# Fitting a minibinder to a heme oxygenase

The site on this heme oxygenase from Micromonosporaceae poses a mixed chemical problem. Its helices present leucine, valine, methionine and aromatic side chains among numerous arginines and lysines, so a binder must cover greasy surface while accommodating positive charge. Here a 68-residue minibinder with three helices takes on that task.

Target sequence: MTGFAARLRKATMSEHRDAETRSFIARLMAGAVPLTGFTALTAQYLVIYRELEAAATAMADHPDAADFADPALSRVAALESDLAHLHGPDWESSVVPLDATRRYADRLREHCHTSSAHFVAHHYVRYLGDLSGGQLVGRKVAATYHLGDAGTAFYRFDQITDPKAYKTVYRARLDALDLPAADLDTLVEESQLAFTLNAAIFQELGTAYPEDLVPAA

Starting binder sequence: DDEELKEILDLIEDLIDDIEENLAGAEIQVEVGEYFAEELKNDPGVSEDYQDLIDKLEELIKEVKKEQ

The two are predicted to dock like this:
Amino acid sequence: MTGFAARLRKATMSEHRDAETRSFIARLMAGAVPLTGFTALTAQYLVIYRELEAAATAMADHPDAADFADPALSRVAALESDLAHLHGPDWESSVVPLDATRRYADRLREHCHTSSAHFVAHHYVRYLGDLSGGQLVGRKVAATYHLGDAGTAFYRFDQITDPKAYKTVYRARLDALDLPAADLDTLVEESQLAFTLNAAIFQELGTAYPEDLVPAA
Amino acid sequence: DDEELKEILDLIEDLIDDIEENLAGAEIQVEVGEYFAEELKNDPGVSEDYQDLIDKLEELIKEVKKEQ
């Protein structure tokens, strides 16, 4: 497979991590993050997806971007519902962006309303990633915090009955992009930046919600 | 719950396909895969055919980590 989707995926591979300190996501899967830490993660996502989905509205008329602006992917309503359950009726007051979250949101606002390459880059990093393992995260955190179906709507795409087929179609949309080579280069570079911006959110959450004060063995 | 376990195993099969096709390999997918591989390797309810799937997931994660 030599299409642009494969190029994009290869260019966005992960970096090494510190083997003696578990990442925030590893701790979340292990049940080692308090409910307030999971709630904080959900709040950071709301800030990001509000900006990304506002950009999707702005891009709906743009021929290169319109196919990606699919309402079936929309996460804002699910995130709001999750916060109302996790935090309670005054959940809006609990949405306090981390510094990393503000930087990510600013990047989206600055570029993604006017640039198809930037918009598609961030869209790819968020939504294709959400479709790749997100339901497993949702199942685990529901078990950890005894949530049932409430509080984890973000991790379910109720309007996408076959996520595998959807991802195949998504790859075809990437392969069909009719953009100049320089814009495709920008898309790749912005995707790499998007992963870095997201990792900074996890790093700041990890600092705000440390695993027990005892060092890892 | 046999139905829930089957759904998890189907999602793991999709995750393996995503990693193999270079659709996903971000640290999130690796951490999720690693957690479920460990949990299901020890699950007596997982049939032998699905243990082959879990072995495949473990090997893929090992390869991804080696290249990082």

Every structure and binding effect described here is computed, and none is measured. Each candidate is built from the best design so far, the incumbent, and compared with it.

## Helix 1 and the turn beyond it

The first candidate combines N22→G and V30→L. Binder N22, at the end of helix 1, rests against target R9 and makes a backbone hydrogen bond to it, while V30 has no lasting target contact. Following these substitutions, the target is predicted to be bound better, and this candidate becomes the incumbent.

G22 only grazes target R9 and Y124, and L30 still has no partner, but binder E21 gains a backbone hydrogen bond to R9 and L23 meets target L128. Glycine may let the turn settle differently, although neither substitution is tested alone.

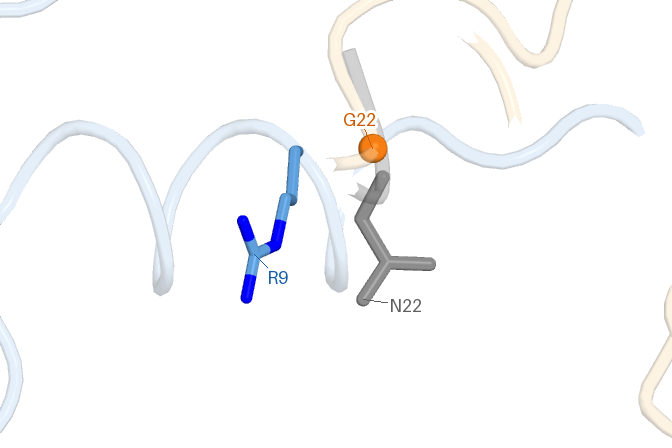
N22→G beside target R9, with the old side chain in gray, the new in orange and the target in blue. Here and below, any dashes link polar atoms that lie close in one sampled model; the text counts only contacts that most of the models share.

Next come D17→H and E21→Y. Binder D17 forms a salt bridge with target K164, and E21 forms one with target R171 besides its backbone bond to R9. This variant is predicted to be neither stronger nor weaker than the incumbent, which stays. H17 only skims K164 and R171, and Y21 lies against target M1. The salt bridges seem dispensable, or else new contacts offset their loss.

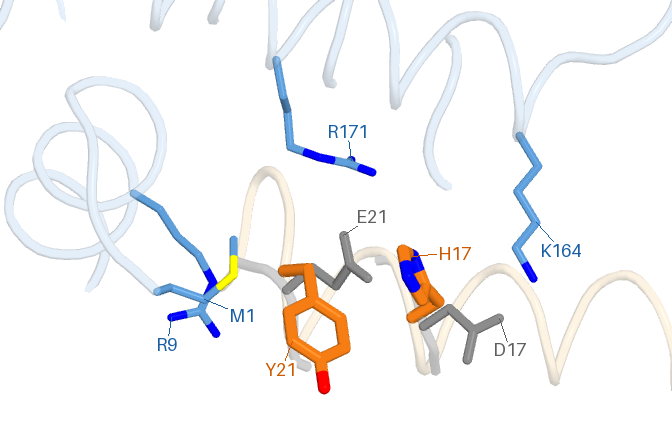
D17→H and E21→Y with target M1, R9, K164 and R171.

D18→G alters a binder aspartate that sits against target S132 and K167, hydrogen bonding to the serine and pairing with the lysine's charge. On this prediction, binding would be weaker. G18 hardly reaches either residue. Losing the carboxylate probably matters, and glycine may also loosen the helix.

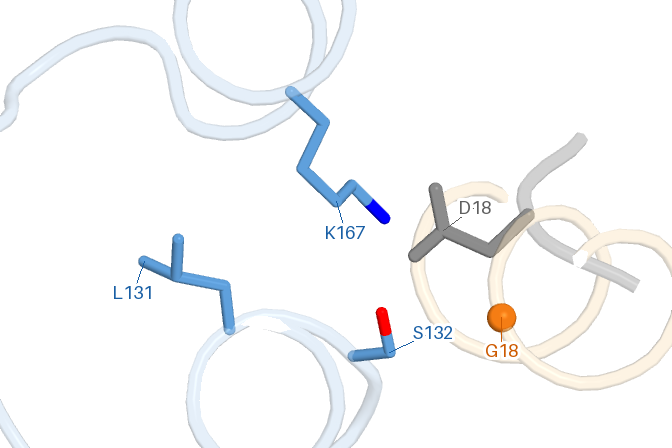
D18→G with target L131, S132 and K167.

Another candidate pairs D1→S with L15→F. Binder D1 has no stable target contact, and L15 lightly brushes target S132, G133 and L136. The predicted direction of binding is steeply downward. S1 remains unengaged, while F15 presses on those target residues and binder D18 loses its hydrogen bond to S132. The ring may crowd the helices, though the pairing leaves that unproven.

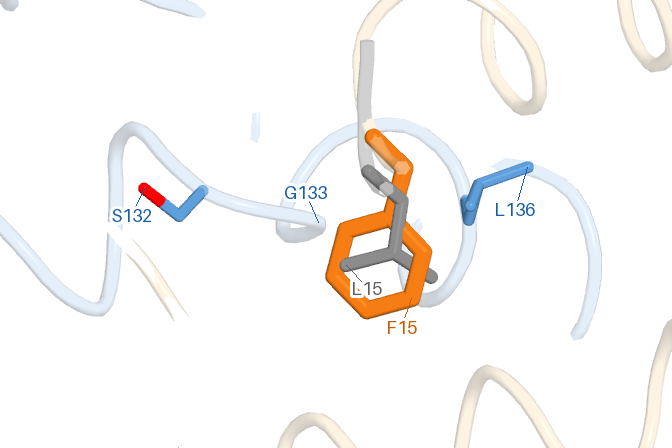
L15→F with target S132, G133 and L136.

G25→D adds an acid to the binder's loop, where glycine just reaches target M13. In silico, this should leave affinity about the same, and the incumbent stays. D25 finds no steady partner, which suggests that the added side chain is tolerated without contributing.

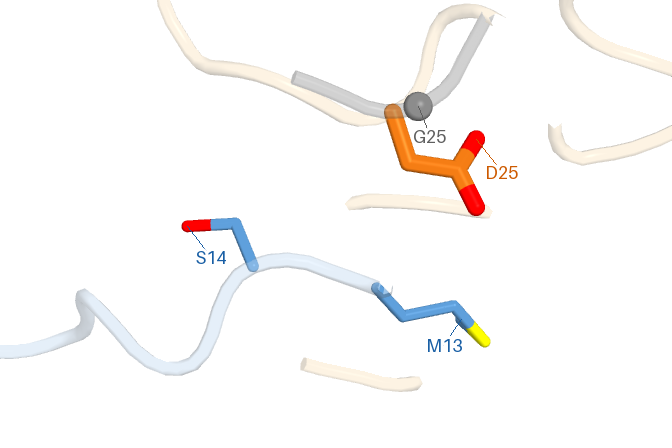
G25→D with target M13 and S14.

With L11→F, the position in question is a binder leucine lying against target Q135 and L136. Here predicted binding worsens. F11 keeps L136 but trades Q135 for target G133, and binder D18 loses its hold on target S132. The larger ring plausibly shifts the seating of helix 1.

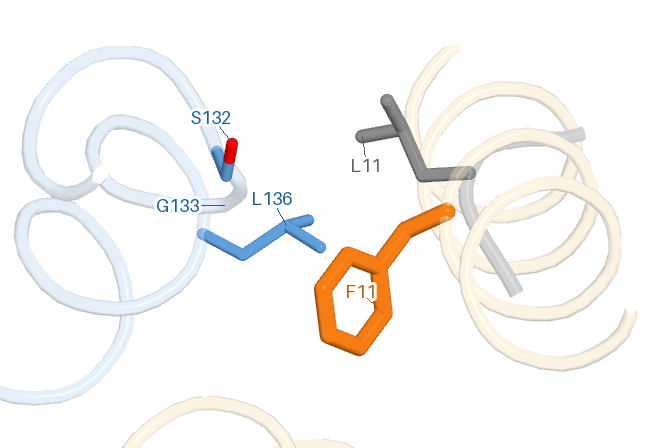
L11→F with target S132, G133 and L136, the old binder overlaid on the new pose.

## The loop and helix 2

L23→I moves the branch point of a binder side chain that contacts target L128 and R171. After this substitution, the target is expected to be bound better than by the incumbent, and I23 is carried forward with G22 and L30.

I23 nestles among target Y124, V125, L128, G129 and F195, and the backbone of binder G22 gains a hydrogen bond to Y124. Leucine and isoleucine are isomers, so shape is the likely explanation: branching nearer the backbone seems to suit this hydrophobic pocket. The gain comes even though binder E21 loses its salt bridge and D18 its hydrogen bond.

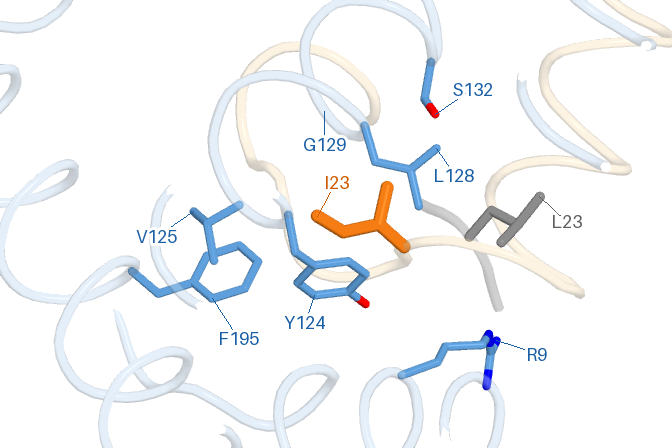
L23→I with target R9, Y124, V125, L128, G129, S132 and F195.

A26→R lengthens a binder loop residue that only grazes target F195. The variant is computed to be a weaker binder than the incumbent. R26 contacts target G129 and F195 and hydrogen bonds to the backbone of V125, but the binder's backbone bonds from E20 to target R9 and from G22 to target Y124 disappear. Making room for arginine may disturb the turn.

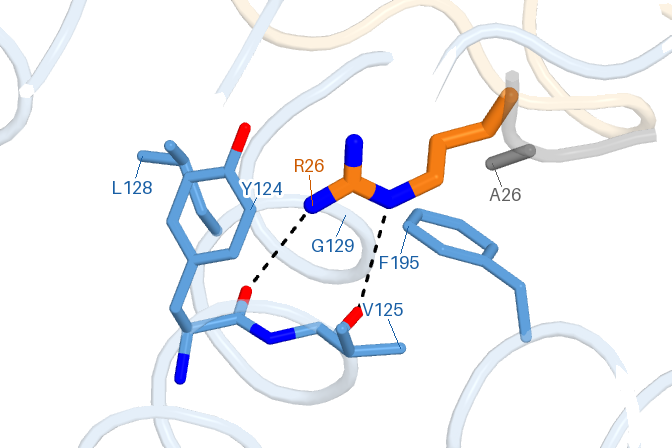
Binder A26→R with target Y124, V125, L128, G129 and F195.

E31→A shortens a helix 2 glutamate that leans on target I25 and A26. By this prediction, it would weaken binding. A31 retains only I25. The cost may lie in the lost surface, or in removing negative charge near target R17 and R22.

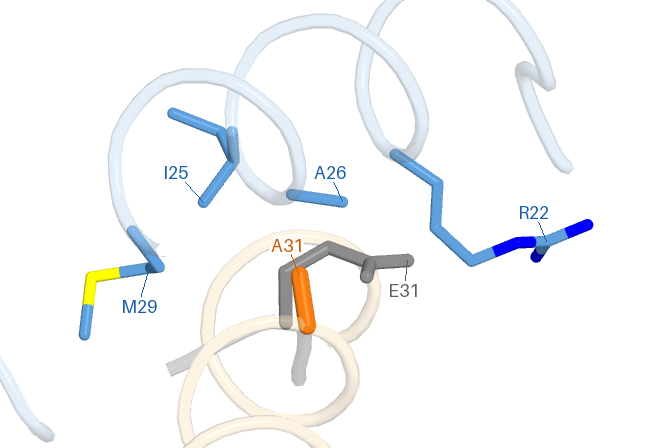
E31→A with target R22, I25, A26 and M29.

A24→G removes a binder methyl group that touches target R9 and M13. Computed binding moves downward. G24 makes a backbone hydrogen bond to target Y124, but binder G22 loses its own, and I23 slips off target Y124 and G129. Alanine probably helps hold the loop in the shape that seats I23.

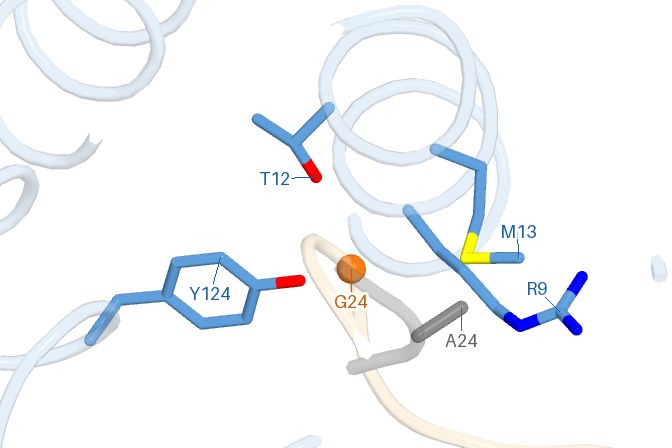
A24→G with target R9, T12, M13 and Y124.

V32→I adds a carbon to a binder valine surrounded by target M29, L136 and V137. In silico, it should lower affinity. I32 keeps these neighbors and adds target G133, while binder E20 and G22 lose their backbone bonds to the target. Valine may already fill the space, so that extra bulk displaces the binder.

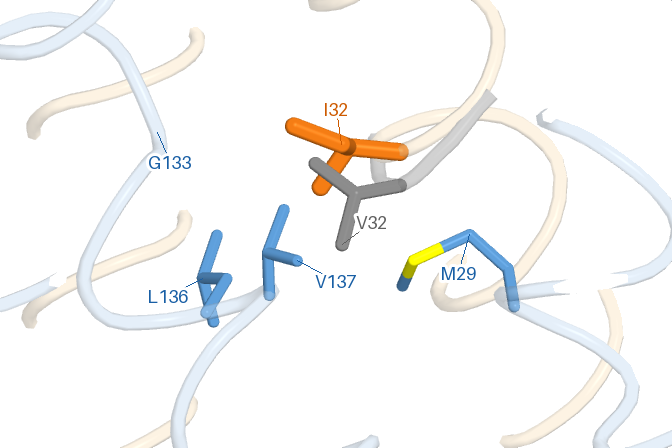
V32→I with target M29, G133, L136 and V137.

## The loop and its flanking helices

L15→F now appears with A26→R. In the incumbent, binder L15 rests on target L136 and binder A26 skims target F195. For this pair, predicted binding worsens greatly. F15 contacts target S132, G133 and L136, R26 turns to target M13, and binder I23 loses target Y124, G129 and F195. The drop exceeds that for A26→R alone, supporting the inference that the ring fits poorly.

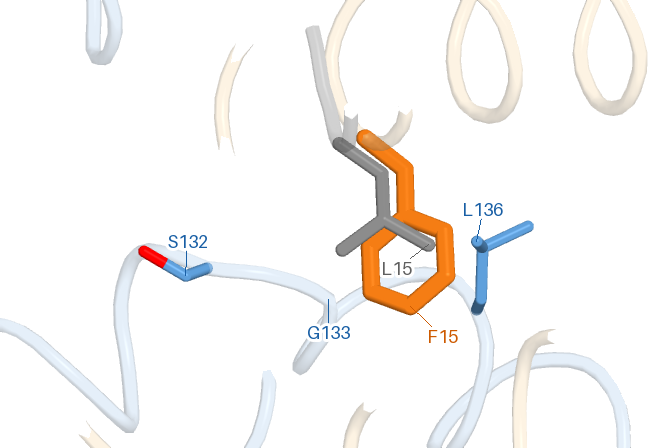
L15→F against target S132, G133 and L136.

A24→G and A26→R together replace both alanines of the binder's loop, the first touching target R9 and M13, the second just reaching F195. Following both changes, the target is predicted to be bound less well. G24 only brushes target L128, G129 and S132, and R26 only M13 and E15. Binder I19, E20 and G22 lose backbone bonds to the target, suggesting a rearranged turn.

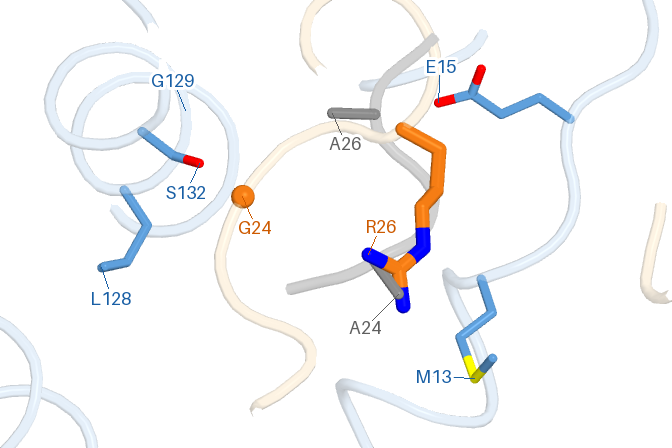
A24→G and A26→R with target M13, E15, L128, G129 and S132, the old binder overlaid on the new pose.

I12→K puts a charge where the binder's isoleucine makes only glancing contact with target L136. This variant is predicted to be much the weaker binder. It cannot be placed reliably on the target, so there are no contacts to interpret. I12 may support the binder's own hydrophobic core, a role for which lysine is poorly suited.

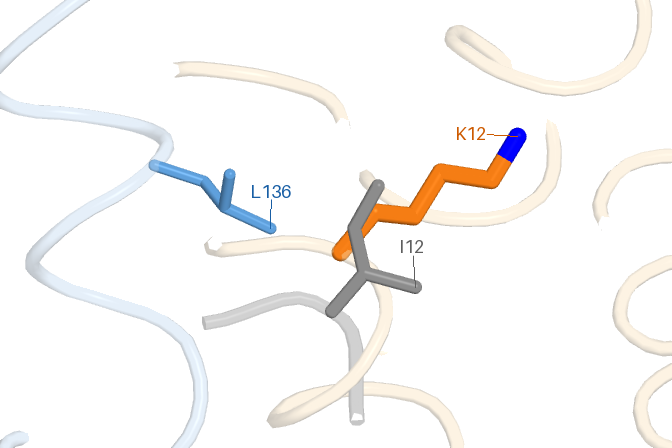
I12→K with target L136.

L15→M and F36→M change binder residues that both rest on target L136, with F36 also against target K140. On this prediction, binding would be far weaker. M15 scarcely reaches target S132 and L136, and F36's replacement only skims target M29 and L136. Flexible methionines may cover this patch less snugly, but their effects cannot be separated.

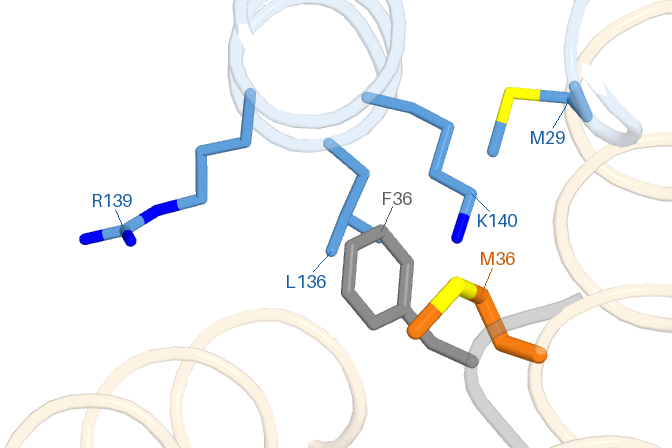
F36→M with target M29, L136, R139 and K140.

E20→R reverses the charge of a binder residue whose backbone hydrogen bonds to target R9. The expected direction of binding is downward. R20 keeps that bond, but binder I19 loses its bond to R9, and G22 its bond to target Y124. Positive charge near R9 is plausibly unfavorable.

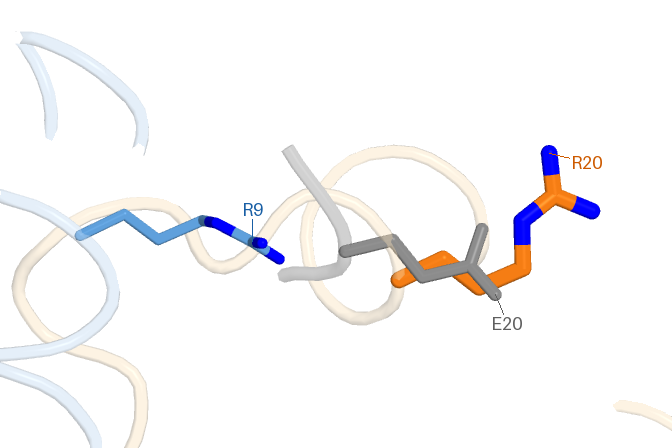
E20→R with target R9.

E31→M places a long, neutral side chain where the binder's glutamate meets target I25 and A26. In silico, affinity should fall. M31 keeps both contacts and adds target R22. Since alanine and methionine both fare worse, charge is the likelier common factor, although E31 has no salt bridge to the target in the incumbent.

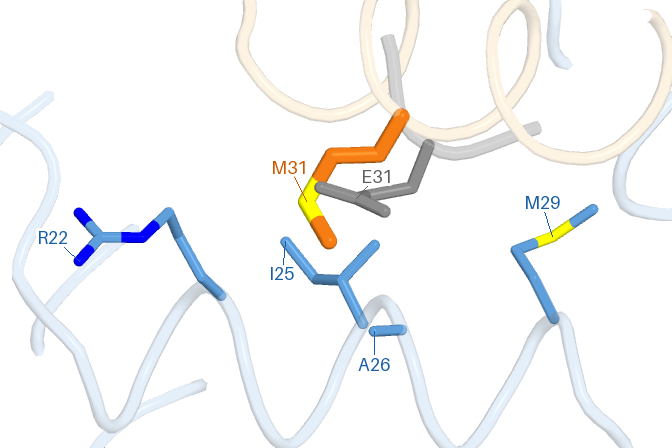
E31→M with target R22, I25, A26 and M29.

A26→R is also combined with E39→Q. Binder A26 grazes target F195, and E39 has no regular target partner. For this pair, predicted binding roughly holds, and the incumbent stays. R26 touches target E15 and F195 and bonds to the backbone of V125, but lies near the like charge of target R126. Q39 remains unengaged, and the contacts do not clearly explain why the pair fares better than A26→R alone.

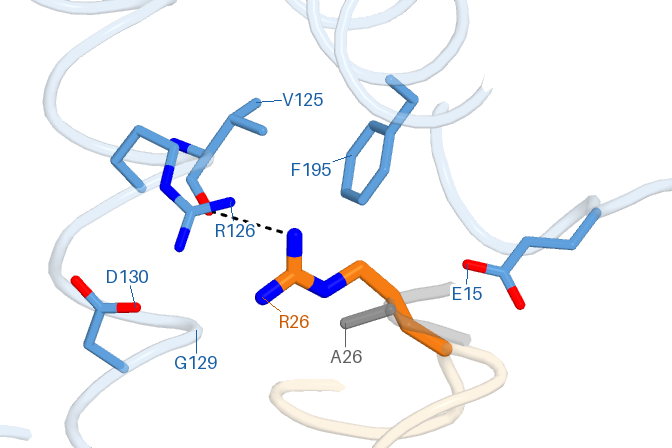
Binder A26→R with target E15, V125, R126, G129, D130 and F195.

## The whole interface

The best design carries N22→G, L23→I and V30→L. It is predicted to bind far better than the starting design, with a confidently modelled interface.

Final binder sequence: DDEELKEILDLIEDLIDDIEEGIAGAEIQLEVGEYFAEELKNDPGVSEDYQDLIDKLEELIKEVKKEQ

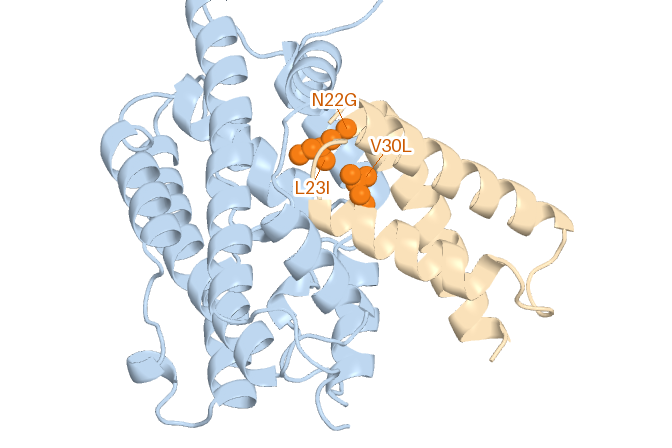
The final complex, with the target in pale blue, the binder in pale orange and side chains that differ from the start as orange spheres.

The predictions favor isoleucine at binder position 23, seated among target Y124, V125, L128, G129 and F195. Beside it they favor alanine at 24 and glycine at 22, the latter tested only together with L30. Around target M29 and L136, they favor keeping the binder's hydrophobic L11, I12, L15, V32 and F36. Acidic residues are preferred at binder positions 18, 20 and 31, whereas 17, 21 and 25 appear more tolerant.

The predictions argue against aromatic rings at binder positions 11 and 15, extra bulk at 32, paired methionines at 15 and 36, and positive charge at 12 or 20, while arginine at 26 offers no gain. On this target, they favor side chains that fit the available space over larger ones that simply touch more of it.